A nanobody against a Zixibacteria acyltransferase

The target is 1-acyl-sn-glycerol-3-phosphate acyltransferase from a candidate division Zixibacteria bacterium, and the sequence used may be just one domain of it. The binder is a nanobody (VHH) of 113 residues.

Target sequence: MKLFYRFSSAAARIYAKIFYGVRVYGQENLNFEGPALLASNHISLFDPPLLGGMIPFEIHFMAKAELFEKPLFGRLISALNAFPVKRGMIDRRALKISGEILARGGRVLVFPEGTRQKSGILAKPRPGAAKLAIDYNVPVLPICLMNTNRLRHMIFSRNHLKICYGELIDTGSFMPDASEKERIYGLSDKIMAEIANLQEFLKTA

Starting design: DVQLQASGGGSVQAGGSLRLSCVASQNISNFWSWGWYRQVPGSQRERVALIRDDEPFYAGSVEGRFTISRDNAKNSIYLQMNNLKPEDSAVYYCRAFATKYYWGQGTQVTVSS

Predicted starting complex, target first:
């Protein structure tokens, strides 16, 4: 792990613990080898830095291309494993970069919903996350975040930010008799079903 | 919370046709995908057809004979089954998905030689 990433991750973790009392469930599910796609619901701008702080290994994530045009800020987020993505229906460069990271044994954070869902209600997934996992034959780690859309209400409160890590979803044997397109849709729905199960757990945790 | 009512099963001679219907208690546009599954006693449920983003998918054993469709105005999903074979005999279940899987009660289809 790069020294600057390690320091920045520790700072984010300490900040989240002190000001928001973050609670983590399923930490044992992070104990795996090799590349993976980390698939999380998305409800706040703070979701990537929170996960970067709380996850004990390096993760890579997409960030708006416009942020990289700011000279010092662009360098900062690049050093923290952010890579640019353009708005639009197809961003072939971002998918290629994700694939190269996975092929090198890296771990990529994606948000299958494609946009932030500030209400916390899970939305229909876009197929891109499942396509990456299938194309590169990597498992998917489902993640659910709770209360990051309510930071004003959570600071120094008894109602904590919550993270739950689910069990790895195997992609190599997923729907082996289906066409590739059906496998992509089916895995997309499976990922969201697992995130929904984690969300139900967190409601009562 | 979500109710799916499957109907349209029955007995038919080989080569015949049946049309299965599944009516949802909620607006079917609230769901991400729909499917038909079938089960023969002693076996697991198997996928027959699925519709997602207006694109249908079929099991190889039924492709070209079965057609899945939906009618948003009637809150209904259909399975048109043509050129039925005895091996198509099973209990047929409709399924909806949006974060959770919702299953209808089965409807029996029996195809005689």
């Amino acid at each position: 792990m790069k020294l600057f990433y390690r320091f920045s991750s520790a700072a984010a973790r300490i900040y989240a613990k002190i000001f928001y009392g973050v609670r983590v469930y399923g930490q044992e599910n992070l104990n795996f080898e090799g590349p993976a796609l980390l698939a999380s619901n998305h409800i706040s701008l703070f979701d990537p830095p929170l996960l970067g702080g709380m996850i004990p290994f390096e993760i890579h994530f997409m960030a708006k291309a416009e942020l990289f045009e700011k000279p010092l800020f662009g360098r900062l987020i690049s050093a923290l494993n952010a890579f640019p993505v353009k708005r639009g229906m197809i961003d072939r460069r971002a998918l290629k970069i994700s694939g190269e990271i996975l092929a090198r044994g890296g771990r990529v954070l994606v948000f299958p919903e494609g946009t932030r869902q500030k209400s916390g209600i899970l939305a229909k997934p876009r197929p891109g996350a499942a396509k990456l996992a299938i194309d590169y034959n990597v498992p998917v780690l489902p993640i659910c975040l709770m209360n990051t859309n309510r930071l004003r209400h959570m600071i120094f409160s008894r109602n904590h930010l919550k993270i739950c890590y689910g069990e790895l979803i195997d992609t190599g044997s997923f729907m082996p008799d289906a066409s590739e397109k059906e496998r992509i849709y089916g895995l997309s729905d499976k990922i969201m079903a697992e995130i929904a199960n984690l969300q139900e757990f967190l409601k009562t945790a | 919370d979500v109710q799916l009512q499957a109907s349209g099963g029955g007995s038919v001679q080989a080569g015949g046709s049946l049309r299965l219907s599944c009516v949802a208690s909620q607006n079917i546009s609230n769901f991400w995908s729909w499917g038909w599954y079938r089960q023969v006693p002693g076996s697991q449920r198997e996928r027959v057809a699925l519709i997602r983003d207006d694109e249908p998918f079929y099991a190889g054993s039924v492709e070209g004979r079965f057609t899945i469709s939906r009618d948003n105005a009637k809150n209904s999903i259909y399975l048109q089954m043509n050129n039925l074979k005895p091996e198509d005999s099973a209990v047929y279940y409709c399924r909806a998905f949006a974060t959770k899987y919702y299953w209808g009660q089965g409807t029996q289809v029996t195809v005689s030689s």

Residues are numbered sequentially along each chain, with no antibody numbering scheme. Structures and effects on binding are all computed from a model, and none is measured.

The starting design sits across a target loop, L122 to P125, and a neighbouring helical stretch that begins around K181. In CDR1, the binder's W32 lies against the target's A123, K124, P125 and M192. In CDR2, R52 forms a salt bridge with target D189, D53 with K124 and E55 with K181, while F57 rests on K181, E182 and Y185. Framework residue R47 pairs with target E182. In CDR3, F97 covers target D189 and A193, and T99 meets L122. Each candidate below edits the binder and is compared with the best design so far.

Candidate 1. L50R/R52K changes two CDR2 residues. L50 only grazes target E182, while R52 pairs with D189 and lies against Y185 and the like-charged K124. With L50R/R52K, the binder is expected to bind far less tightly. The model finds no convincing pose, so there are no new contacts to read. Adding a long cation while swapping arginine's flat guanidinium for an amine may upset this charged patch, but either edit could be responsible. The starting design stays.

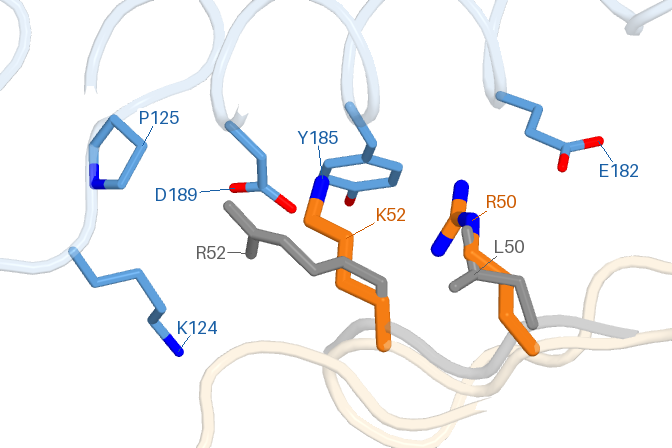
L50R and R52K laid onto the earlier pose near target K124, P125, E182, Y185 and D189, with old side chains gray, new ones orange and target residues blue. Throughout, dashed lines are the polar contacts of just the one model drawn; a bond that most other predictions lack is treated as absent in the text.

Candidate 2. S33T/E55D/A98R places an edit in each CDR. S33 brushes target D189, E55 rests on K181 and pairs with its charge, and A98 has no lasting contact. With these edits, affinity for the target will probably stay about where it is. T33 hydrogen-bonds to D189, D55 keeps the salt bridge, and R98 just reaches target I121 and L122. The binder's R52 also gains a hydrogen bond to the backbone of P125. Extra hydrogen bonds need not pay off, since they often replace bonds to water. The edits are dropped.

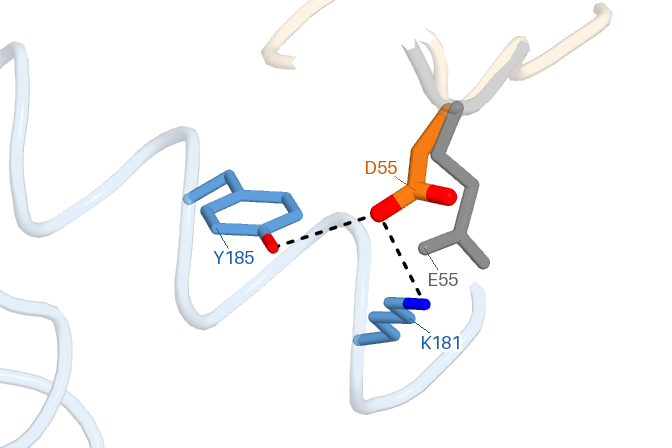
E55D with target K181 and Y185.

Candidate 3. W32Y/E55Y/F57R alters the tryptophan on the target's loop and M192, the acid paired with K181, and the ring on K181, E182 and Y185. In this binder, the combination is predicted to reduce binding sharply. No reliable pose emerges. The edits shrink one aromatic surface, remove another and take away a partner for K181, so the loss cannot be pinned on any one of them. None is kept.

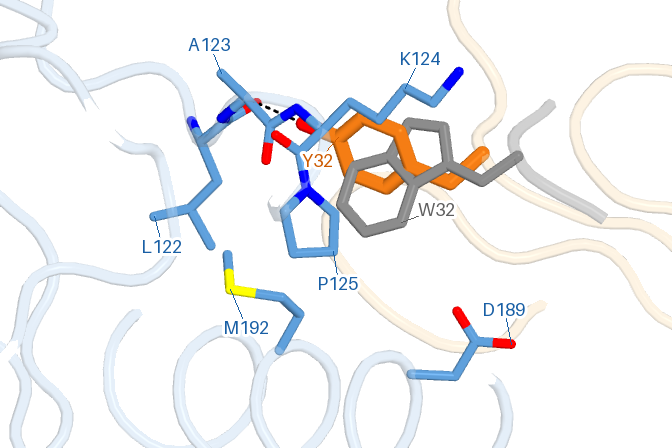
W32Y among target L122, A123, K124, P125, D189 and M192.

Candidate 4. In D53F/F57Q/F97R, the old D53 pairs with target K124, F57 lies on the helix around Y185, and F97 covers D189 and A193. Computed for this set: much weaker binding to the target. The model cannot place the binder with confidence. Giving up a salt bridge while turning both rings into polar side chains plausibly removes too much of the fit at once. The starting design remains the best design so far.

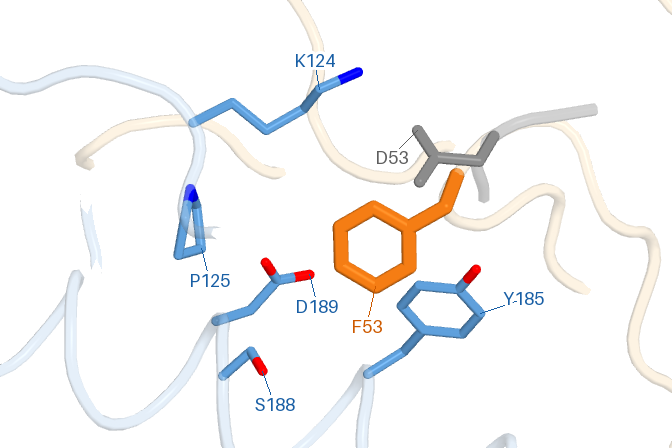
D53F laid onto the earlier pose beside target K124, P125, Y185, S188 and D189.

Candidate 5. D53E/F97Y lengthens the acid paired with target K124 and adds a hydroxyl to the ring over D189 and A193. With D53E/F97Y, the binder is expected to bind far less tightly. Again there is no trustworthy pose. Both edits are chemically conservative, but both add length, which suggests that at least one site has little room to spare. The pair is set aside.

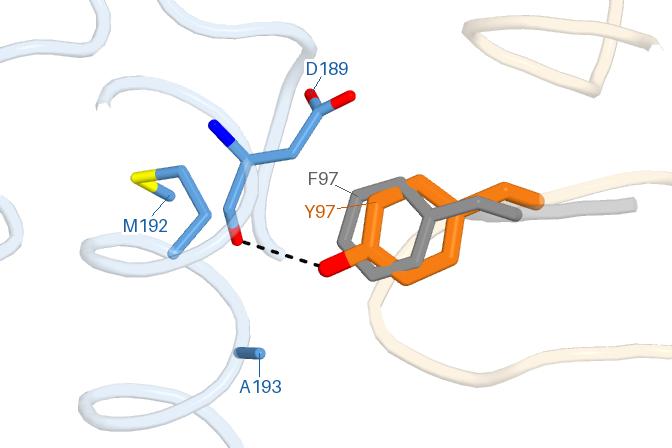
F97Y next to target D189, M192 and A193.

Candidate 6. S33T/T99A edits the serine that brushes target D189 and the threonine resting on L122. With this pair, affinity will probably increase. T33 hydrogen-bonds to D189, and A99 still meets L122. The binder's Y101 now settles on target A193, while R52 eases off K124. A small nonpolar side chain may suit the leucine and let CDR3 sit closer. T33 made the same bond in candidate 2 without a net gain, but neither edit is tried alone, so the credit stays with the pair. Both are carried forward.

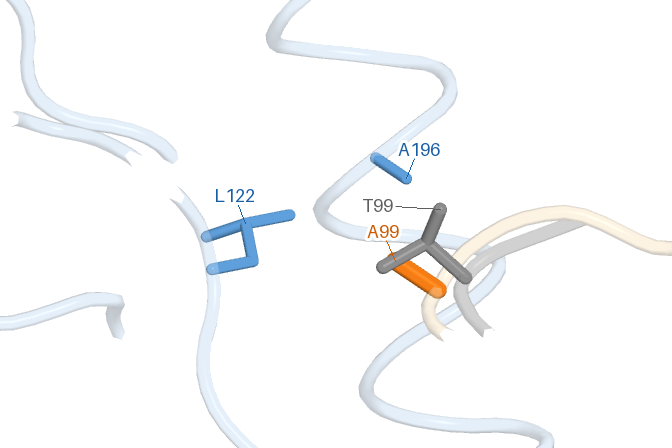
T99A with target L122 and A196.

Candidate 7. D53Y/F57Y puts tyrosine in place of both the acid paired with target K124 and the ring on K181, E182 and Y185. In this binder, D53Y/F57Y is predicted to reduce binding greatly. The model settles on no dependable pose. Tyrosine cannot supply the charge that K124 had opposite it, and the hydroxyl at 57 may add a problem of its own. The S33T/T99A design stays.

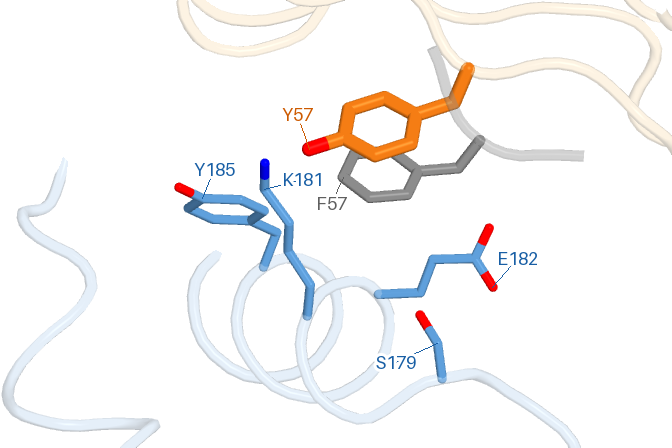
F57Y beside target S179, K181, E182 and Y185.

Candidate 8. W34L shrinks a CDR1 residue that has no stable contact with the target. Computed for W34L: tighter binding. L34 makes no stable contact either, so the contacts do not explain the gain. One possibility is that leucine changes how the nanobody supports CDR1, where W32 and T33 do face the target. As the only edit, W34L earns the credit, and it joins the best design so far.

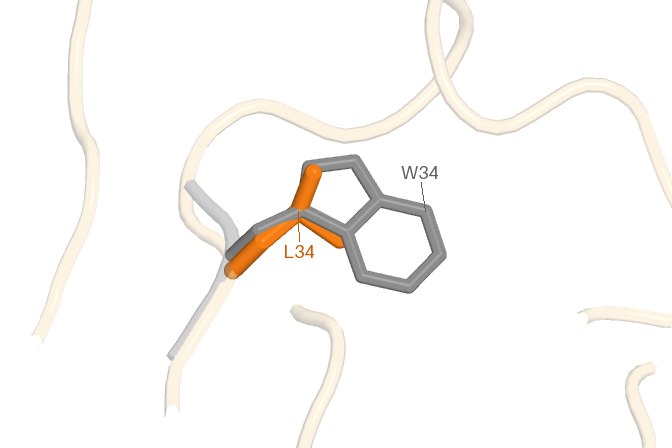
W34L, with no target residue close enough to be drawn.

Candidate 9. A99D puts an acid in place of the alanine on target L122. With A99D, the binder is expected to bind much less tightly. D99 still lies against L122, so the contact survives while its chemistry changes. The target offers nonpolar side chains here, L122 and nearby A196, and a carboxylate probably pays to shed water with no opposite charge to compensate. A99 stays.

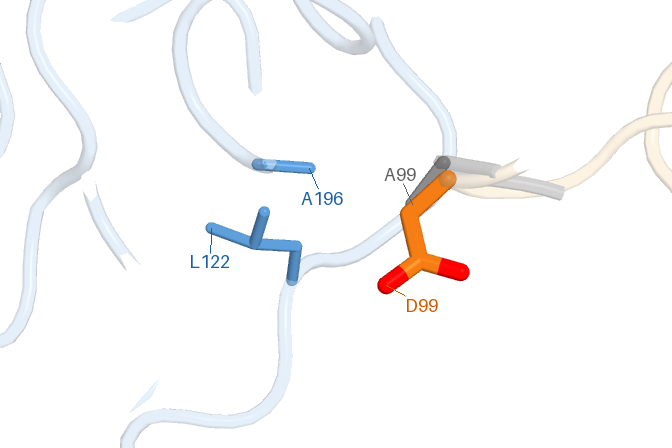
A99D with target L122 and A196.

Candidate 10. A98R, this time alone, replaces a CDR3 alanine that makes no lasting target contact. In the event of A98R, affinity will probably stay roughly put. R98 finds no steady partner either. The position probably leaves the side chain out in solvent, where even a long, charged one matters little. The edit is not kept.

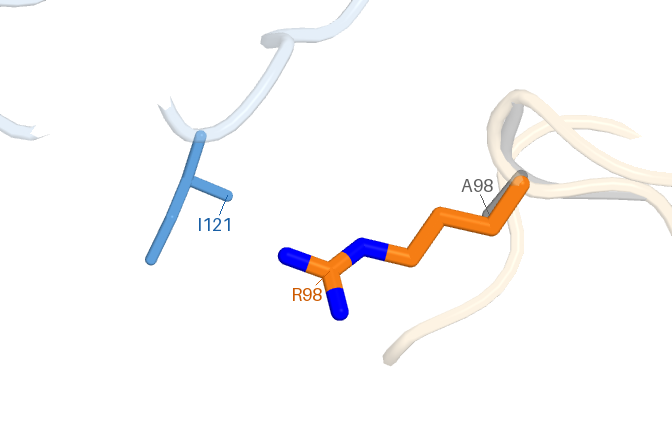
A98R near target I121.

Candidate 11. P56I replaces a CDR2 proline that does not engage the target. In this binder, P56I is predicted to leave binding essentially unaltered. I56 also stays clear of the target, although its neighbour E55 now leans on target Y185. Removing the proline may let the loop shift a little, to no evident benefit. The best design so far is unchanged.

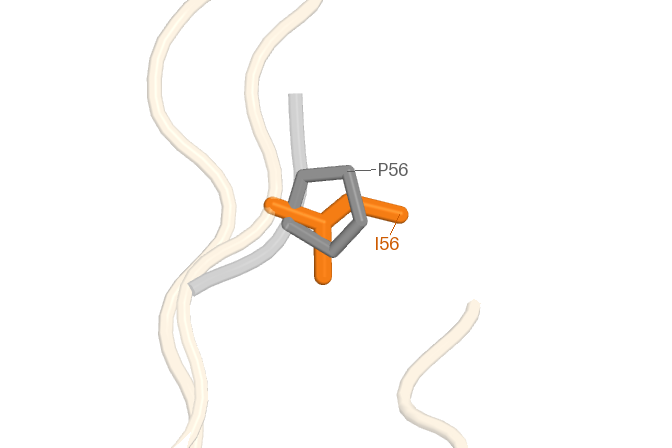
P56I, with no target residue near enough to be shown.

Candidate 12. In L50V/R52S/A99P, the old L50 grazes target E182, R52 pairs with D189 and lies on Y185 and K124, and A99 meets L122. Computed for these edits: about the same binding. V50 still grazes E182. S52 keeps only the contact with Y185, losing the salt bridge but also the like-charge clash with K124. P99 spreads over L122, M192 and A196, and the binder's D53 gains contact with Y185. Losses and gains may cancel. Arginine at 52 is evidently replaceable in this setting, so its removal is not a sufficient explanation for candidate 1. The edits are not adopted.

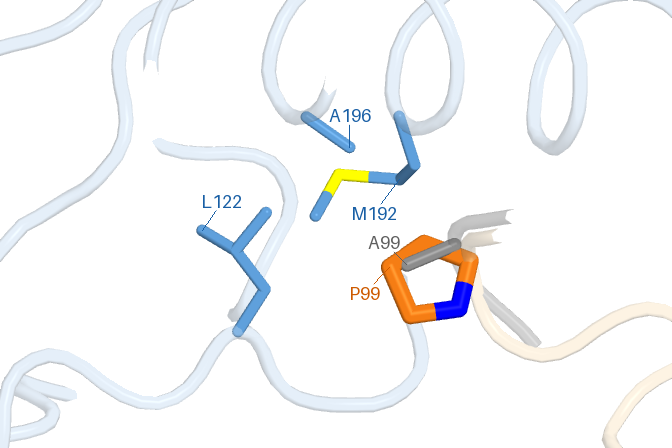
A99P against target L122, M192 and A196.

Candidate 13. F57L/Y58R/Y101H replaces the ring on target K181, E182 and Y185, a tyrosine that skims E182, and the tyrosine on A193. With these edits, the binder is expected to bind far less tightly. L57 reaches the same residues as before, and R58 only skims E182. H101 loses hold of the target, and the binder's R47 no longer presses against E182. The lost packing and the smaller surface of leucine are both plausible causes. None of the edits is kept.

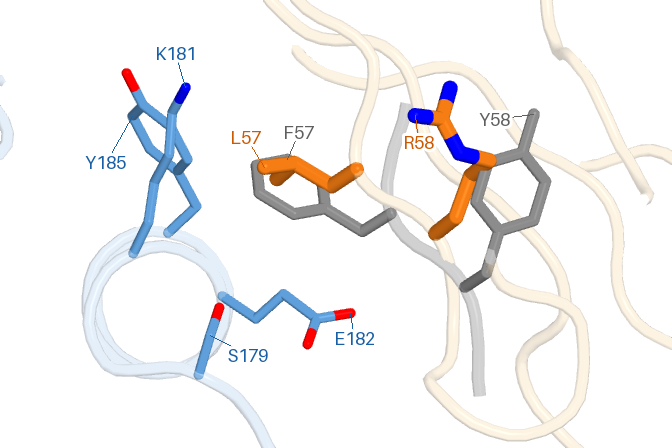
F57L and Y58R near target S179, K181, E182 and Y185.

Candidate 14. W32F/F57K/A99M edits the tryptophan lying along target L122 to P125 and M192, the ring beside K181, E182 and Y185, and the alanine on L122. With this combination, affinity will probably decrease steeply. The model offers no credible pose. Phenylalanine covers less than tryptophan, lysine brings a positive charge near K181, and methionine may be too long for its site. Their effects cannot be separated, and all are dropped.

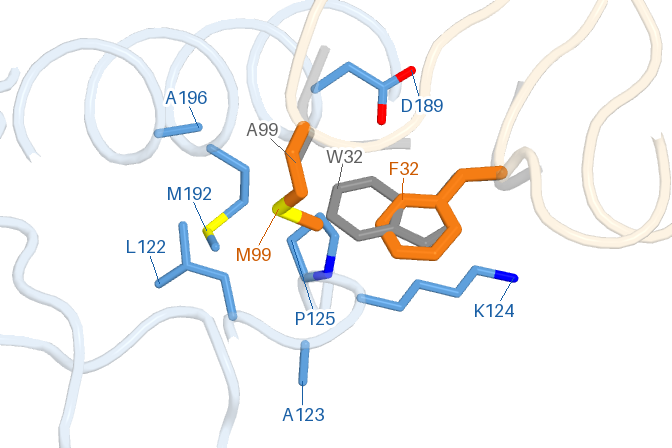
W32F and A99M with target L122, A123, K124, P125, D189, M192 and A196.

Candidate 15. In E55D/P56I/F97V, the old E55 pairs with target K181, P56 makes no steady contact, and F97 covers D189 and A193. In this binder, the combination is predicted to boost binding. D55 keeps the salt bridge and now both rests on Y185 and hydrogen-bonds to it. I56 stays off the target, V97 touches D189 but not A193, and the binder's L50 closes onto E182. A shorter acid and less bulk at 97 may let the binder sit more snugly. P56I alone made no clear difference, nor did the set containing E55D in candidate 2, but that does not single out F97V, because the edits may work together. All three are carried forward.

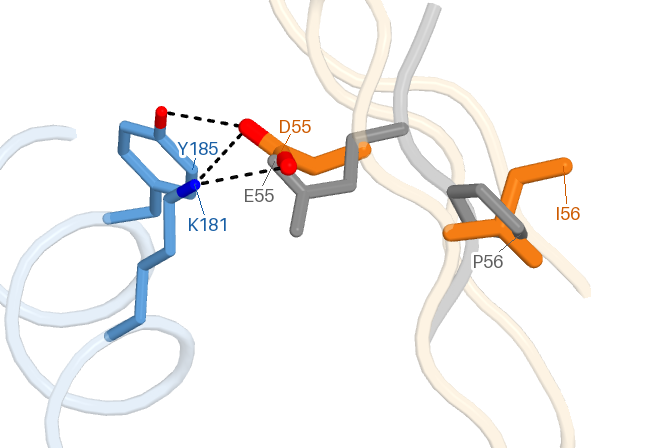
E55D and P56I with target K181 and Y185.

Candidate 16. F57L/A99V/Y101W edits the ring on target K181, E182 and Y185, the alanine on L122, and the tyrosine now lying on D189 and A193. Computed for this set: far weaker binding. L57 loses Y185, and V99 only brushes L122, A193 and A196, although W101 extends to K190. The binder's L50 comes off E182, K100 comes off E200, and R52 moves away from K124. Such scattered changes suggest that the whole binder shifts, perhaps pushed by the extra bulk in CDR3 or loosened by the smaller residue at 57. The edits are not kept.

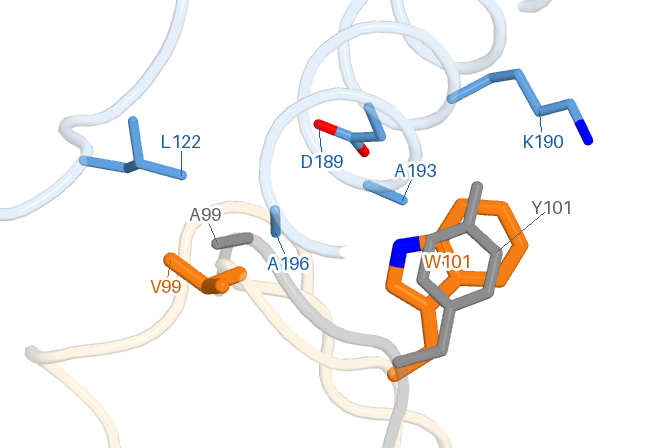
A99V and Y101W with target L122, D189, K190, A193 and A196.

The best design overall is candidate 15, which carries S33T/W34L/E55D/P56I/F97V/T99A relative to the start. It is predicted to bind far more tightly than the starting design, and its modelled interface is a confident one.

Final design: DVQLQASGGGSVQAGGSLRLSCVASQNISNFWTLGWYRQVPGSQRERVALIRDDDIFYAGSVEGRFTISRDNAKNSIYLQMNNLKPEDSAVYYCRAVAAKYYWGQGTQVTVSS

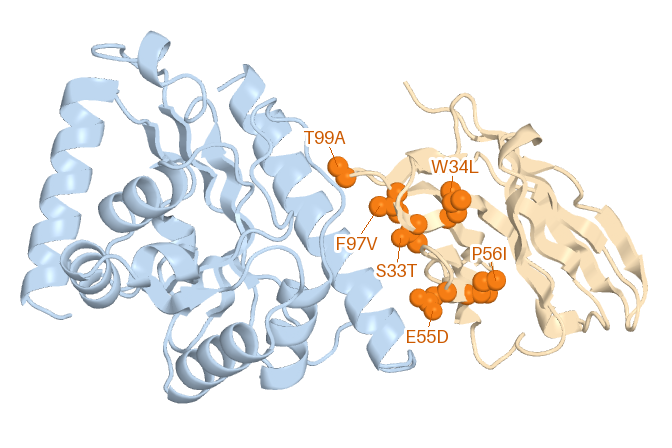
The whole final complex, with the target pale blue, the binder pale orange and the side chains that differ from the start as orange spheres.

The predictions favor a binder that spans the target's loop and helix with aromatic surfaces and matched charges. Binder W32 covers target A123, K124, P125 and M192, and F57 covers K181, E182 and Y185. Short acids at 53 and 55 meet target K124 and K181, while R47, R52 and K100 meet E182, D189 and E200. Around target D189, the favored design has a hydrogen-bonding T33, a compact V97, and Y101 reaching across to A193. Position 99 appears to want a small, uncharged side chain against L122, such as alanine or possibly proline. Away from the target, leucine is favored over tryptophan at 34, while 56 and 98 tolerate the edits tried.

The clearest thing to avoid is an acid at 99. Every candidate that replaces W32, D53, F57 or Y101, or puts arginine or tyrosine at 97, is also predicted to bind far more weakly. Those edits always come with others, so they are grounds for caution and leave the cost of each one open.